Mutating a minibinder against pyridoxamine 5'-phosphate oxidase

A leucine sits on a loop of pyridoxamine 5'-phosphate oxidase, just past a tryptophan and a proline and just before a helix bearing arginines. This patch was the site for a 77-residue minibinder. All structures and binding effects described here were computed, not measured in a laboratory.

The target: MSDSPAPERPLEQTVFDEWPDAVRALFDGSSLTSKAGFTASLLSVDTNGHIRTSLLGVGELYAPDSRTLCIALWPLARATRAITQSGRAALSFVCDEAFYQVQLRVKPLASVAGDDSGLVYLIGSIDTAEAQSVRYARLTSGITFELAEEREAVLDRWERQIEHLKQAAAGASRLDV

The starting binder: GPHPITEEEMIDLLEKLKAAGASEDALMAFNRLYALHKKSSDGAERKRYLLQAAEILKKNGLSEADIQLMRNAADAQ

This is the structural model for those sequences.
């Protein structure tokens, strides 16, 4: 067997501030059934400086354009308070065999009339982001989960959440100058 | 001014509901009642939402002290 050559540059990294097409398609609010096992880690820093991690699914994330991410969170989550107070969050996930880290500037996003879910909506703009991979290995997945026998109920709720996020995002876009 | 119940206290109660095995529907309802209470400018409405939240605590077997914390908060609206 031949000896392995000296390592090549093992890390490939791309820095960006607009969603790559594959990521935009992941967060486009469609095909939730086929995406149901996906998770992203939402990172926040609380007032004590502690880093908190929350797992989000595709029913809680929506990218209305190439620089924006809308997020739906429960009001009684510590991440919600932390992000609302700091105006900052990060998102990490795996997509297309690369590890993504996205730094977001975040502000409240007003819900639309008729949305009685009680969710807190946030709208984030990409401050900076990076995708990383290595040539000698394939990053096949991040954290994943399977929806169990409550699958239809979760997907139905996610469809409603995404519809409300789309409406809220559209309303916010009309108010921007 | 004094606050009848803090967000931290509400989060702690939600965690106790989870630990007590409350259904996902109950957890979602508790979150929704807090959101409605926070948005409301009408004291009677705010009281009603917190009393409904207290009933969720009671139905899920939380301590009398926890239930009374919520009822006291409702009376302070």
């Amino acid at each position: 067997m031949s000896d392995s050559p000296a390592p090549e540059r093992p890390l490939e990294q791309t820095v960006f501030d607009e969603w790559p097409d594959a990521v935009r398609a992941l967060f486009d609010g469609s095909s939730l059934t086929s995406k149901a096992g996906f998770t992203a880690s939402l990172l926040s820093v609380d007032t004590n400086g502690h880093i908190r991690t929350s797992l989000l699914g595709v029913g809680e994330l929506y990218a209305p354009d190439s620089r924006t991410l809308c997020i739906a969170l429960w009001p009684l989550a510590r991440a919600t308070r932390a992000i609302t107070q700091s105006g900052r969050a990060a998102l990490s996930f795996v997509c297309d065999e690369a590890f993504y880290q996205v730094q977001l500037r975040v502000k409240p996003l007003a819900s639309v009339a008729g949305d009685d879910s009680g969710l807190v909506y946030l709208i984030g703009s990409i401050d900076t982001a990076e995708a990383q991979s290595v040539r000698y290995a394939r990053l096949t997945s991040g954290i994943t989960f399977e929806l169990a026998e409550e699958r239809e109920a979760v997907l139905d709720r996610w469809e409603r959440q995404i519809e409300h996020l789309k409406q809220a995002a559209a309303g916010a876009s009309r108010l921007d100058v | 001014g004094p606050h009848p119940i803090t967000e931290e206290e509400m989060i702690d109660l939600l965690e106790k509901l989870k630990a007590a095995g409350a259904s996902e529907d109950a957890l979602m309802a508790f979150n929704r009642l807090y959101a409605l209470h926070k948005k409301s400018s009408d004291g009677a409405e705010r009281k009603r939402y917190l009393l409904q939240a207290a009933e969720i605590l009671k139905k899920n077997g939380l301590s009398e002290a926890d239930i009374q914390l919520m009822r006291n908060a409702a009376d302070a609206q």

The binder's first helix faced that leucine, L76, and the target's R78 and R81. Its second helix lay against W74, P75, L76, R157 and the loop from D116 to G118. Each step compared one binder mutation with the baseline, the best design up to then.

The first step, I11T, gave what was expected to be a weaker binder. The isoleucine, on the first helix, had rested against the target's L76 and R78. Threonine still touched R78 but traded the packing on L76 for a hydrogen bond to its backbone, which apparently did not make up for the lost nonpolar surface.

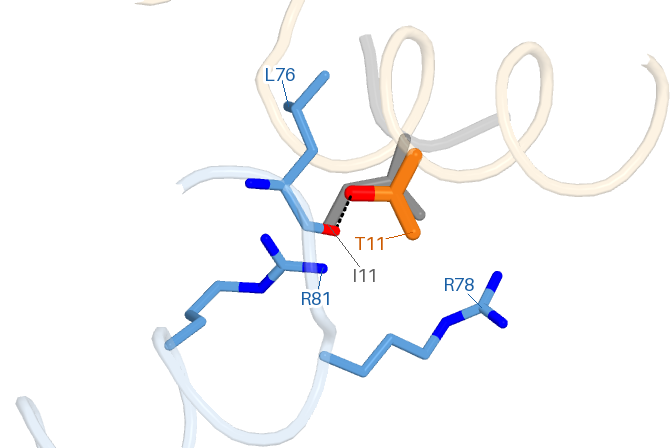
I11T beside the target's L76, R78 and R81, with the old side chain gray, the new one orange and target residues blue. Dashes in these pictures mark polar contacts in a single prediction; the discussion ignores those that don't recur across predictions.

E8D left predicted binding about the same. Aspartate, one carbon shorter, kept this first-helix position's salt bridge to the target's R81 but no longer packed against it, while the binder's L14 picked up contact with L76. Keeping the charge may have been enough. The baseline retained E8.

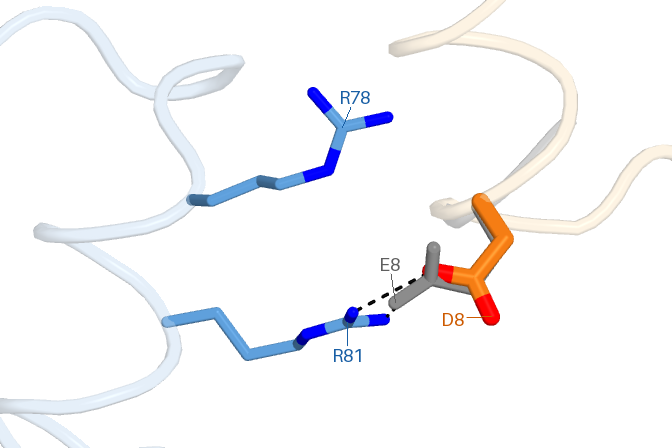
E8D with the target's R78 and R81.

With I11R, the design was far less likely to bind, by the model, and had no reliable placement on the target. A long, positive side chain next to R78 and R81 probably brought repulsion where isoleucine had offered compact packing.

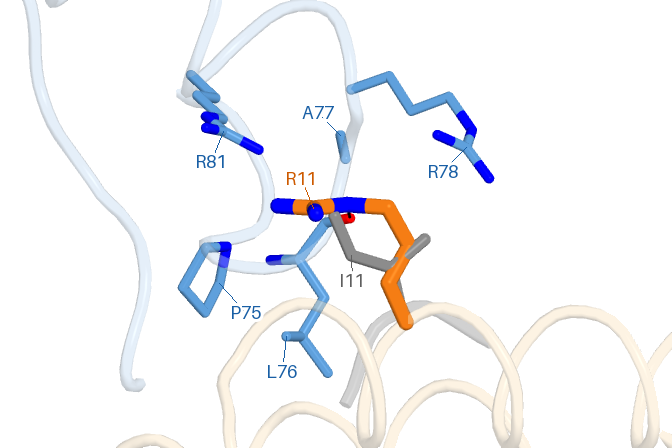
I11R with the target's P75, L76, A77, R78 and R81.

R32Y, on the second helix, was expected to make a much weaker binder. The arginine had lain against the target's D116 and S117 and hydrogen-bonded to the D116 backbone. The model could not settle on a complex with tyrosine, whose rigid, neutral ring presumably could not stand in for that flexible, charged donor.

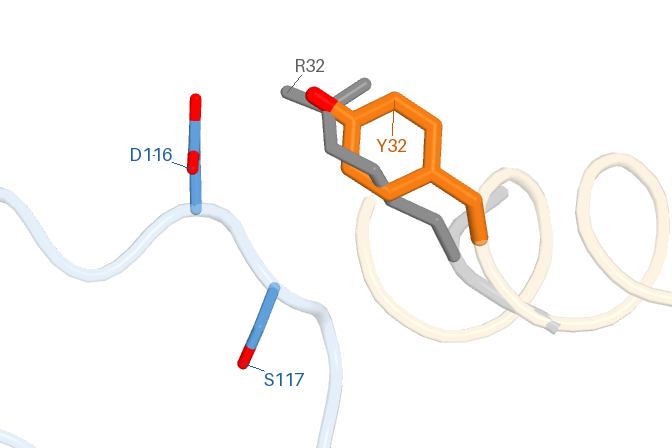
R32Y with the target's D116 and S117.

E15I also made binding far less likely, by the model. This first-helix glutamate had formed a salt bridge with the target's R78. Isoleucine has no charge to offer an arginine, and the binder's position became uncertain.

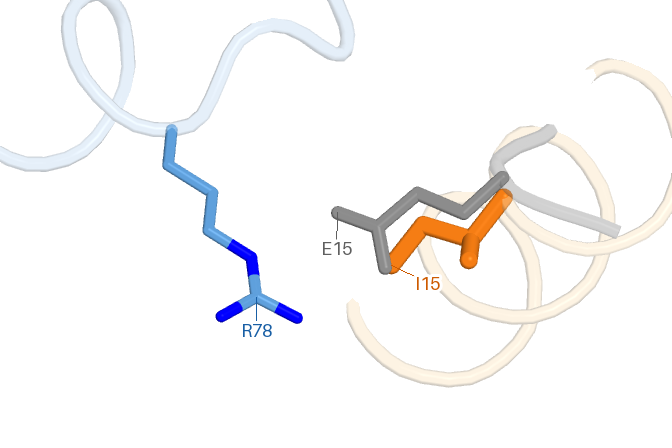
E15I with the target's R78.

A much weaker binder was predicted for R32E, with no dependable binding mode. Glutamate cannot donate arginine's hydrogen bond, and it would put a negative charge beside the target's D116. Since neutral tyrosine also fared badly, losing the arginine may have mattered more than any repulsion.

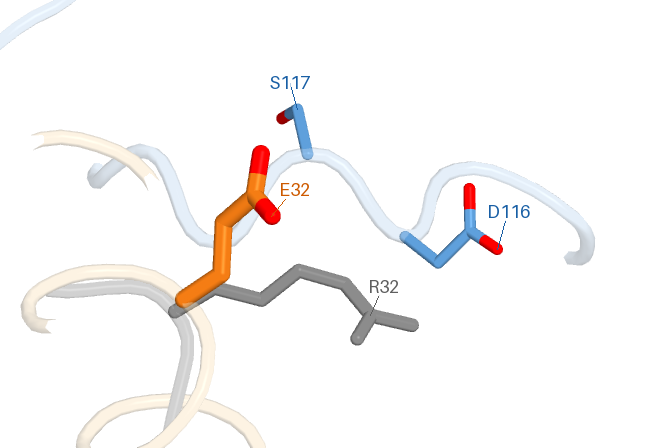
R32E with the target's D116 and S117.

Y34M was expected to be a weaker binder. The tyrosine had packed on the target's L76 from the second helix, and with methionine the arrangement was uncertain. A broad ring may cover the leucine better than a thin, flexible chain.

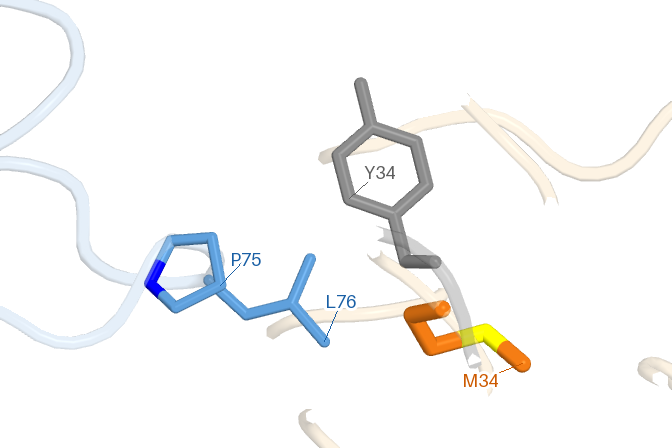
Y34M with the target's P75 and L76.

For N31Y, the modelled likelihood of binding fell sharply. The asparagine, on the second helix, had nestled against the target's W74, P75 and L76 and hydrogen-bonded to the L76 backbone. Tyrosine yielded no convincing complex, plausibly because it could not reproduce that close polar fit.

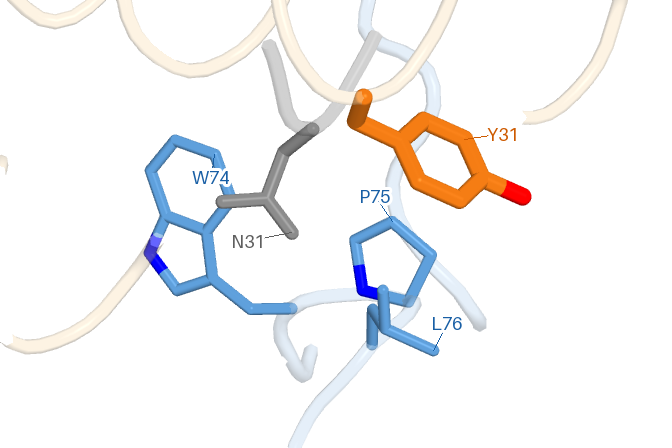
N31Y with the target's W74, P75 and L76.

E15F was expected to bind far more weakly, and its placement was unreliable too. An aromatic ring can stack on arginine, but like isoleucine it gave up the salt bridge to the target's R78, suggesting that charge was what counted here.

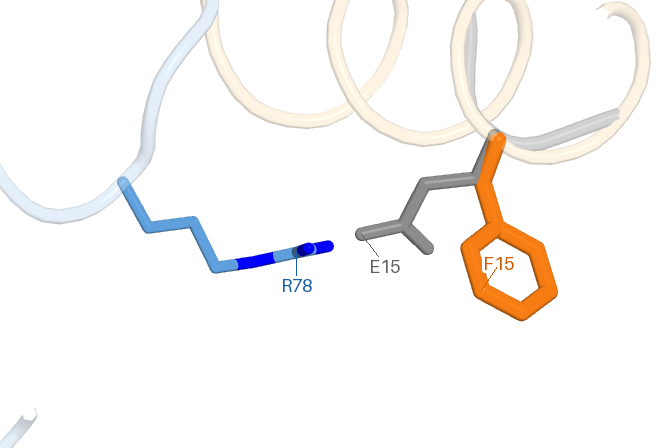
E15F, laid onto the earlier design's pose, with the target's R78.

H3R produced a design more likely to bind, by the model, and became the baseline. Neither histidine nor arginine, in the loop near the binder's N-terminus, touched the target consistently, so the contacts did not explain the gain.

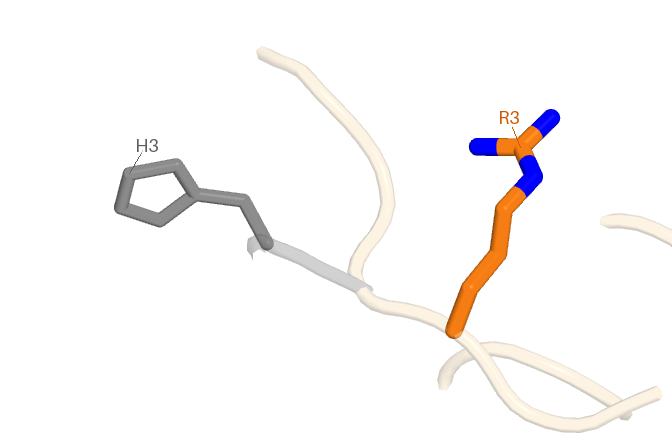
H3R, with the old binder laid onto the new pose and no target residue near enough to draw.

On that baseline, M10I was expected to be a much weaker binder. Methionine had reached the target's L76 from the first helix, whereas isoleucine left the complex poorly defined. Both are hydrophobic, so the shorter, branched shape was the likely problem.

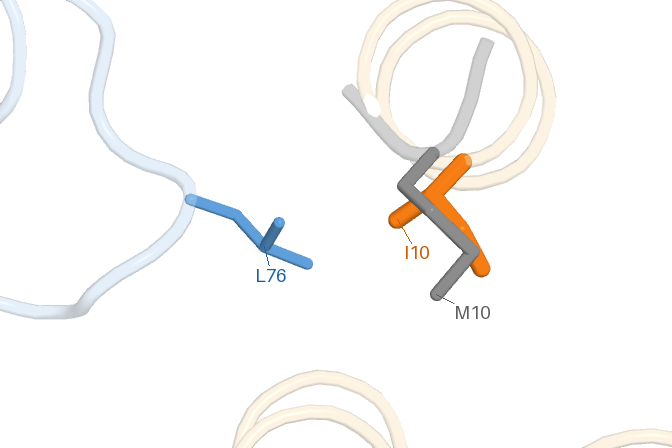
M10I with the target's L76.

E24Q made no real difference to predicted binding and was not kept. Neither glutamate nor glutamine at this second-helix position held a consistent contact with the target, so removing the charge seemed to cost little.

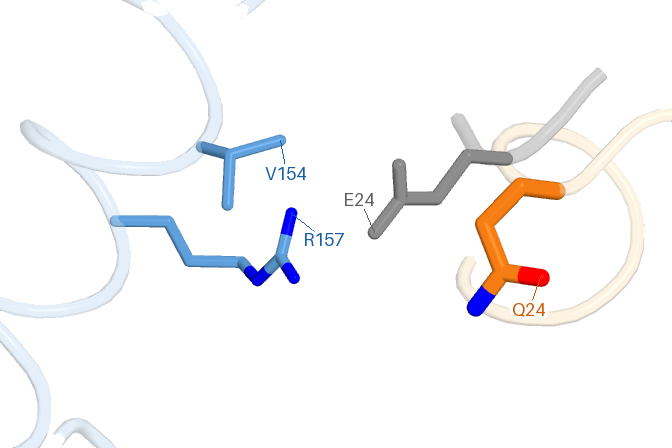
E24Q with the target's V154 and R157.

L14N was expected to be a stronger binder and joined H3R in the baseline. The first-helix leucine had by then been touching the target's L76, and asparagine did so too. The binder's I11 also gained contact with R81, and its Y34 with P75. The smaller side chain may have let the helices settle closer.

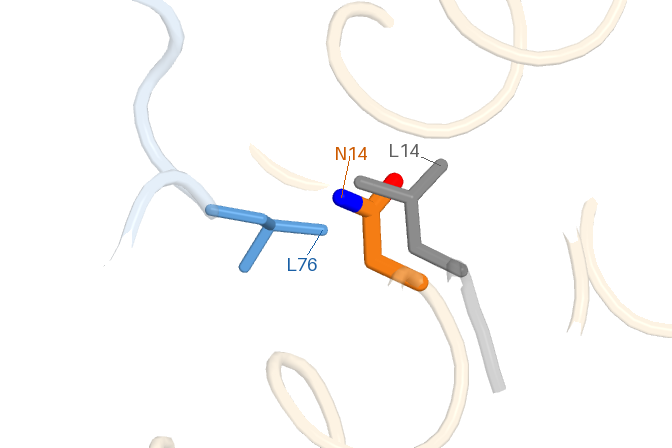
L14N with the target's L76.

E8Q left the design far less likely to bind, by the model. In this baseline the glutamate formed salt bridges with the target's R78 and R81. Glutamine managed only a hydrogen bond to R81, and the binder's Y34 slipped off P75. Given that aspartate had been tolerated earlier, charge seemed more important than length.

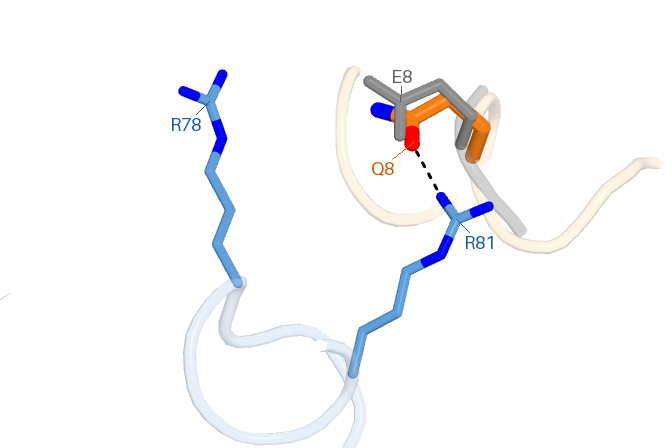
E8Q with the target's R78 and R81.

The model rated K18A more likely to bind, and it was carried forward. Neither side chain at this first-helix position made lasting contact with the target. However, the binder's E15 packed on R78 and recovered a salt bridge to it that had lapsed, while E7 lost its bridge to R81 and Y34 its contact with P75. Removing a positive charge about a turn from E15 may have freed that glutamate for R78.

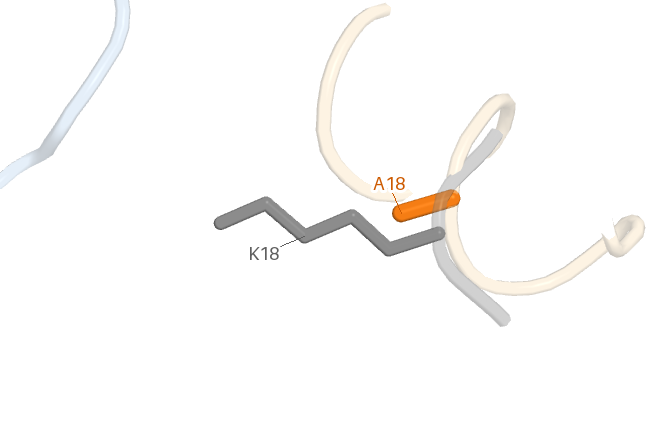
K18A, with no target residue near enough to draw.

N14T was expected to yield a much weaker binder. Threonine only grazed the target's L76, where asparagine had packed. The binder's L27 gained contact with W74, but E7 and I11 stopped packing on R81, and N31 on W74. Threonine's short, branched shape may have lacked the reach of leucine and asparagine.

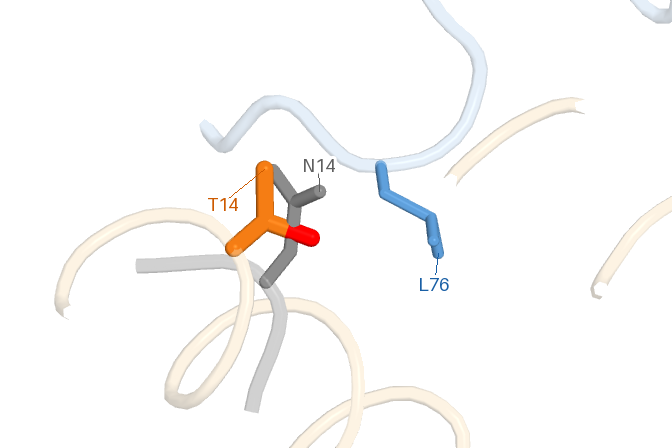
N14T with the target's L76.

With N31L, binding became far less likely, by the model. Leucine still touched the target's W74 and P75 but lost both the packing on L76 and the backbone hydrogen bond, and the binder's R32 came away from S117. Since leucine is close to asparagine in size, this result and N31Y together pointed to the amide itself.

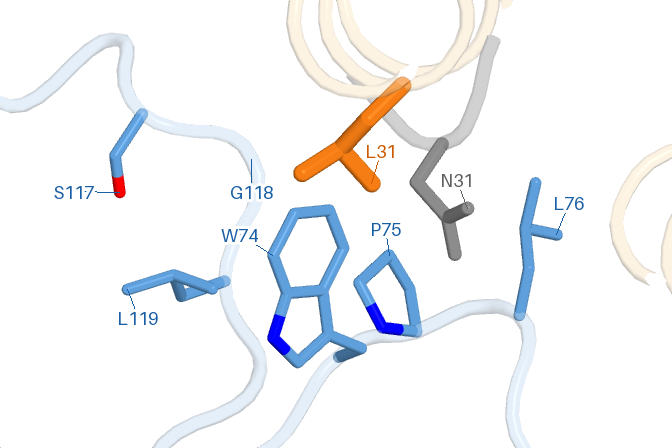
N31L with the target's W74, P75, L76, S117, G118 and L119.

The best design was H3R+L14N+K18A. It was expected to be a far stronger binder than the start, and its modelled interface was well defined. There the binder's R32 also formed a salt bridge with the target's D116, and E24 with R157.

Its sequence: GPRPITEEEMIDLNEKLAAAGASEDALMAFNRLYALHKKSSDGAERKRYLLQAAEILKKNGLSEADIQLMRNAADAQ

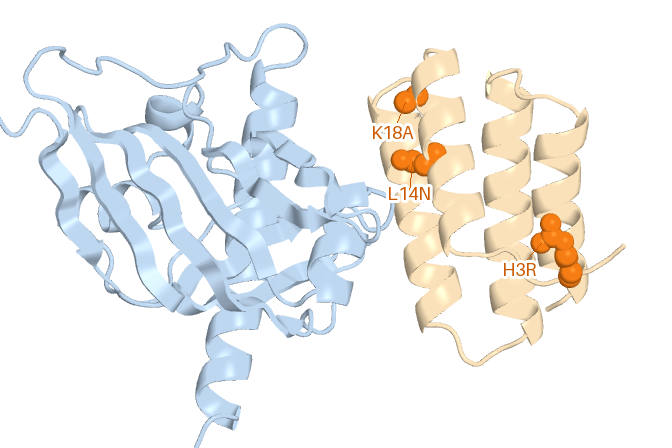
The final complex, with the target pale blue, the binder pale orange and side chains that differ from the start as orange spheres.

The predictions favor a binder that surrounds the target's L76 with well-fitted side chains: unbranched methionine at 10, nonpolar isoleucine at 11, asparagine at 14 and a tyrosine ring at 34. They favor asparagine at 31 to hydrogen-bond with the L76 backbone, arginine at 32 for the D116 loop, and acids at 8 and 15 facing R78 and R81. The binder's E7, D12, M28, F30 and A35 also made contacts but were never varied. Away from the interface, the model preferred arginine at 3 and alanine at 18.

The changes to avoid, on these predictions, are removing the charge at 8 or 15, adding a positive one at 11, placing short, branched side chains at 10 or 14, and giving up the hydrogen-bonding groups at 31 and 32.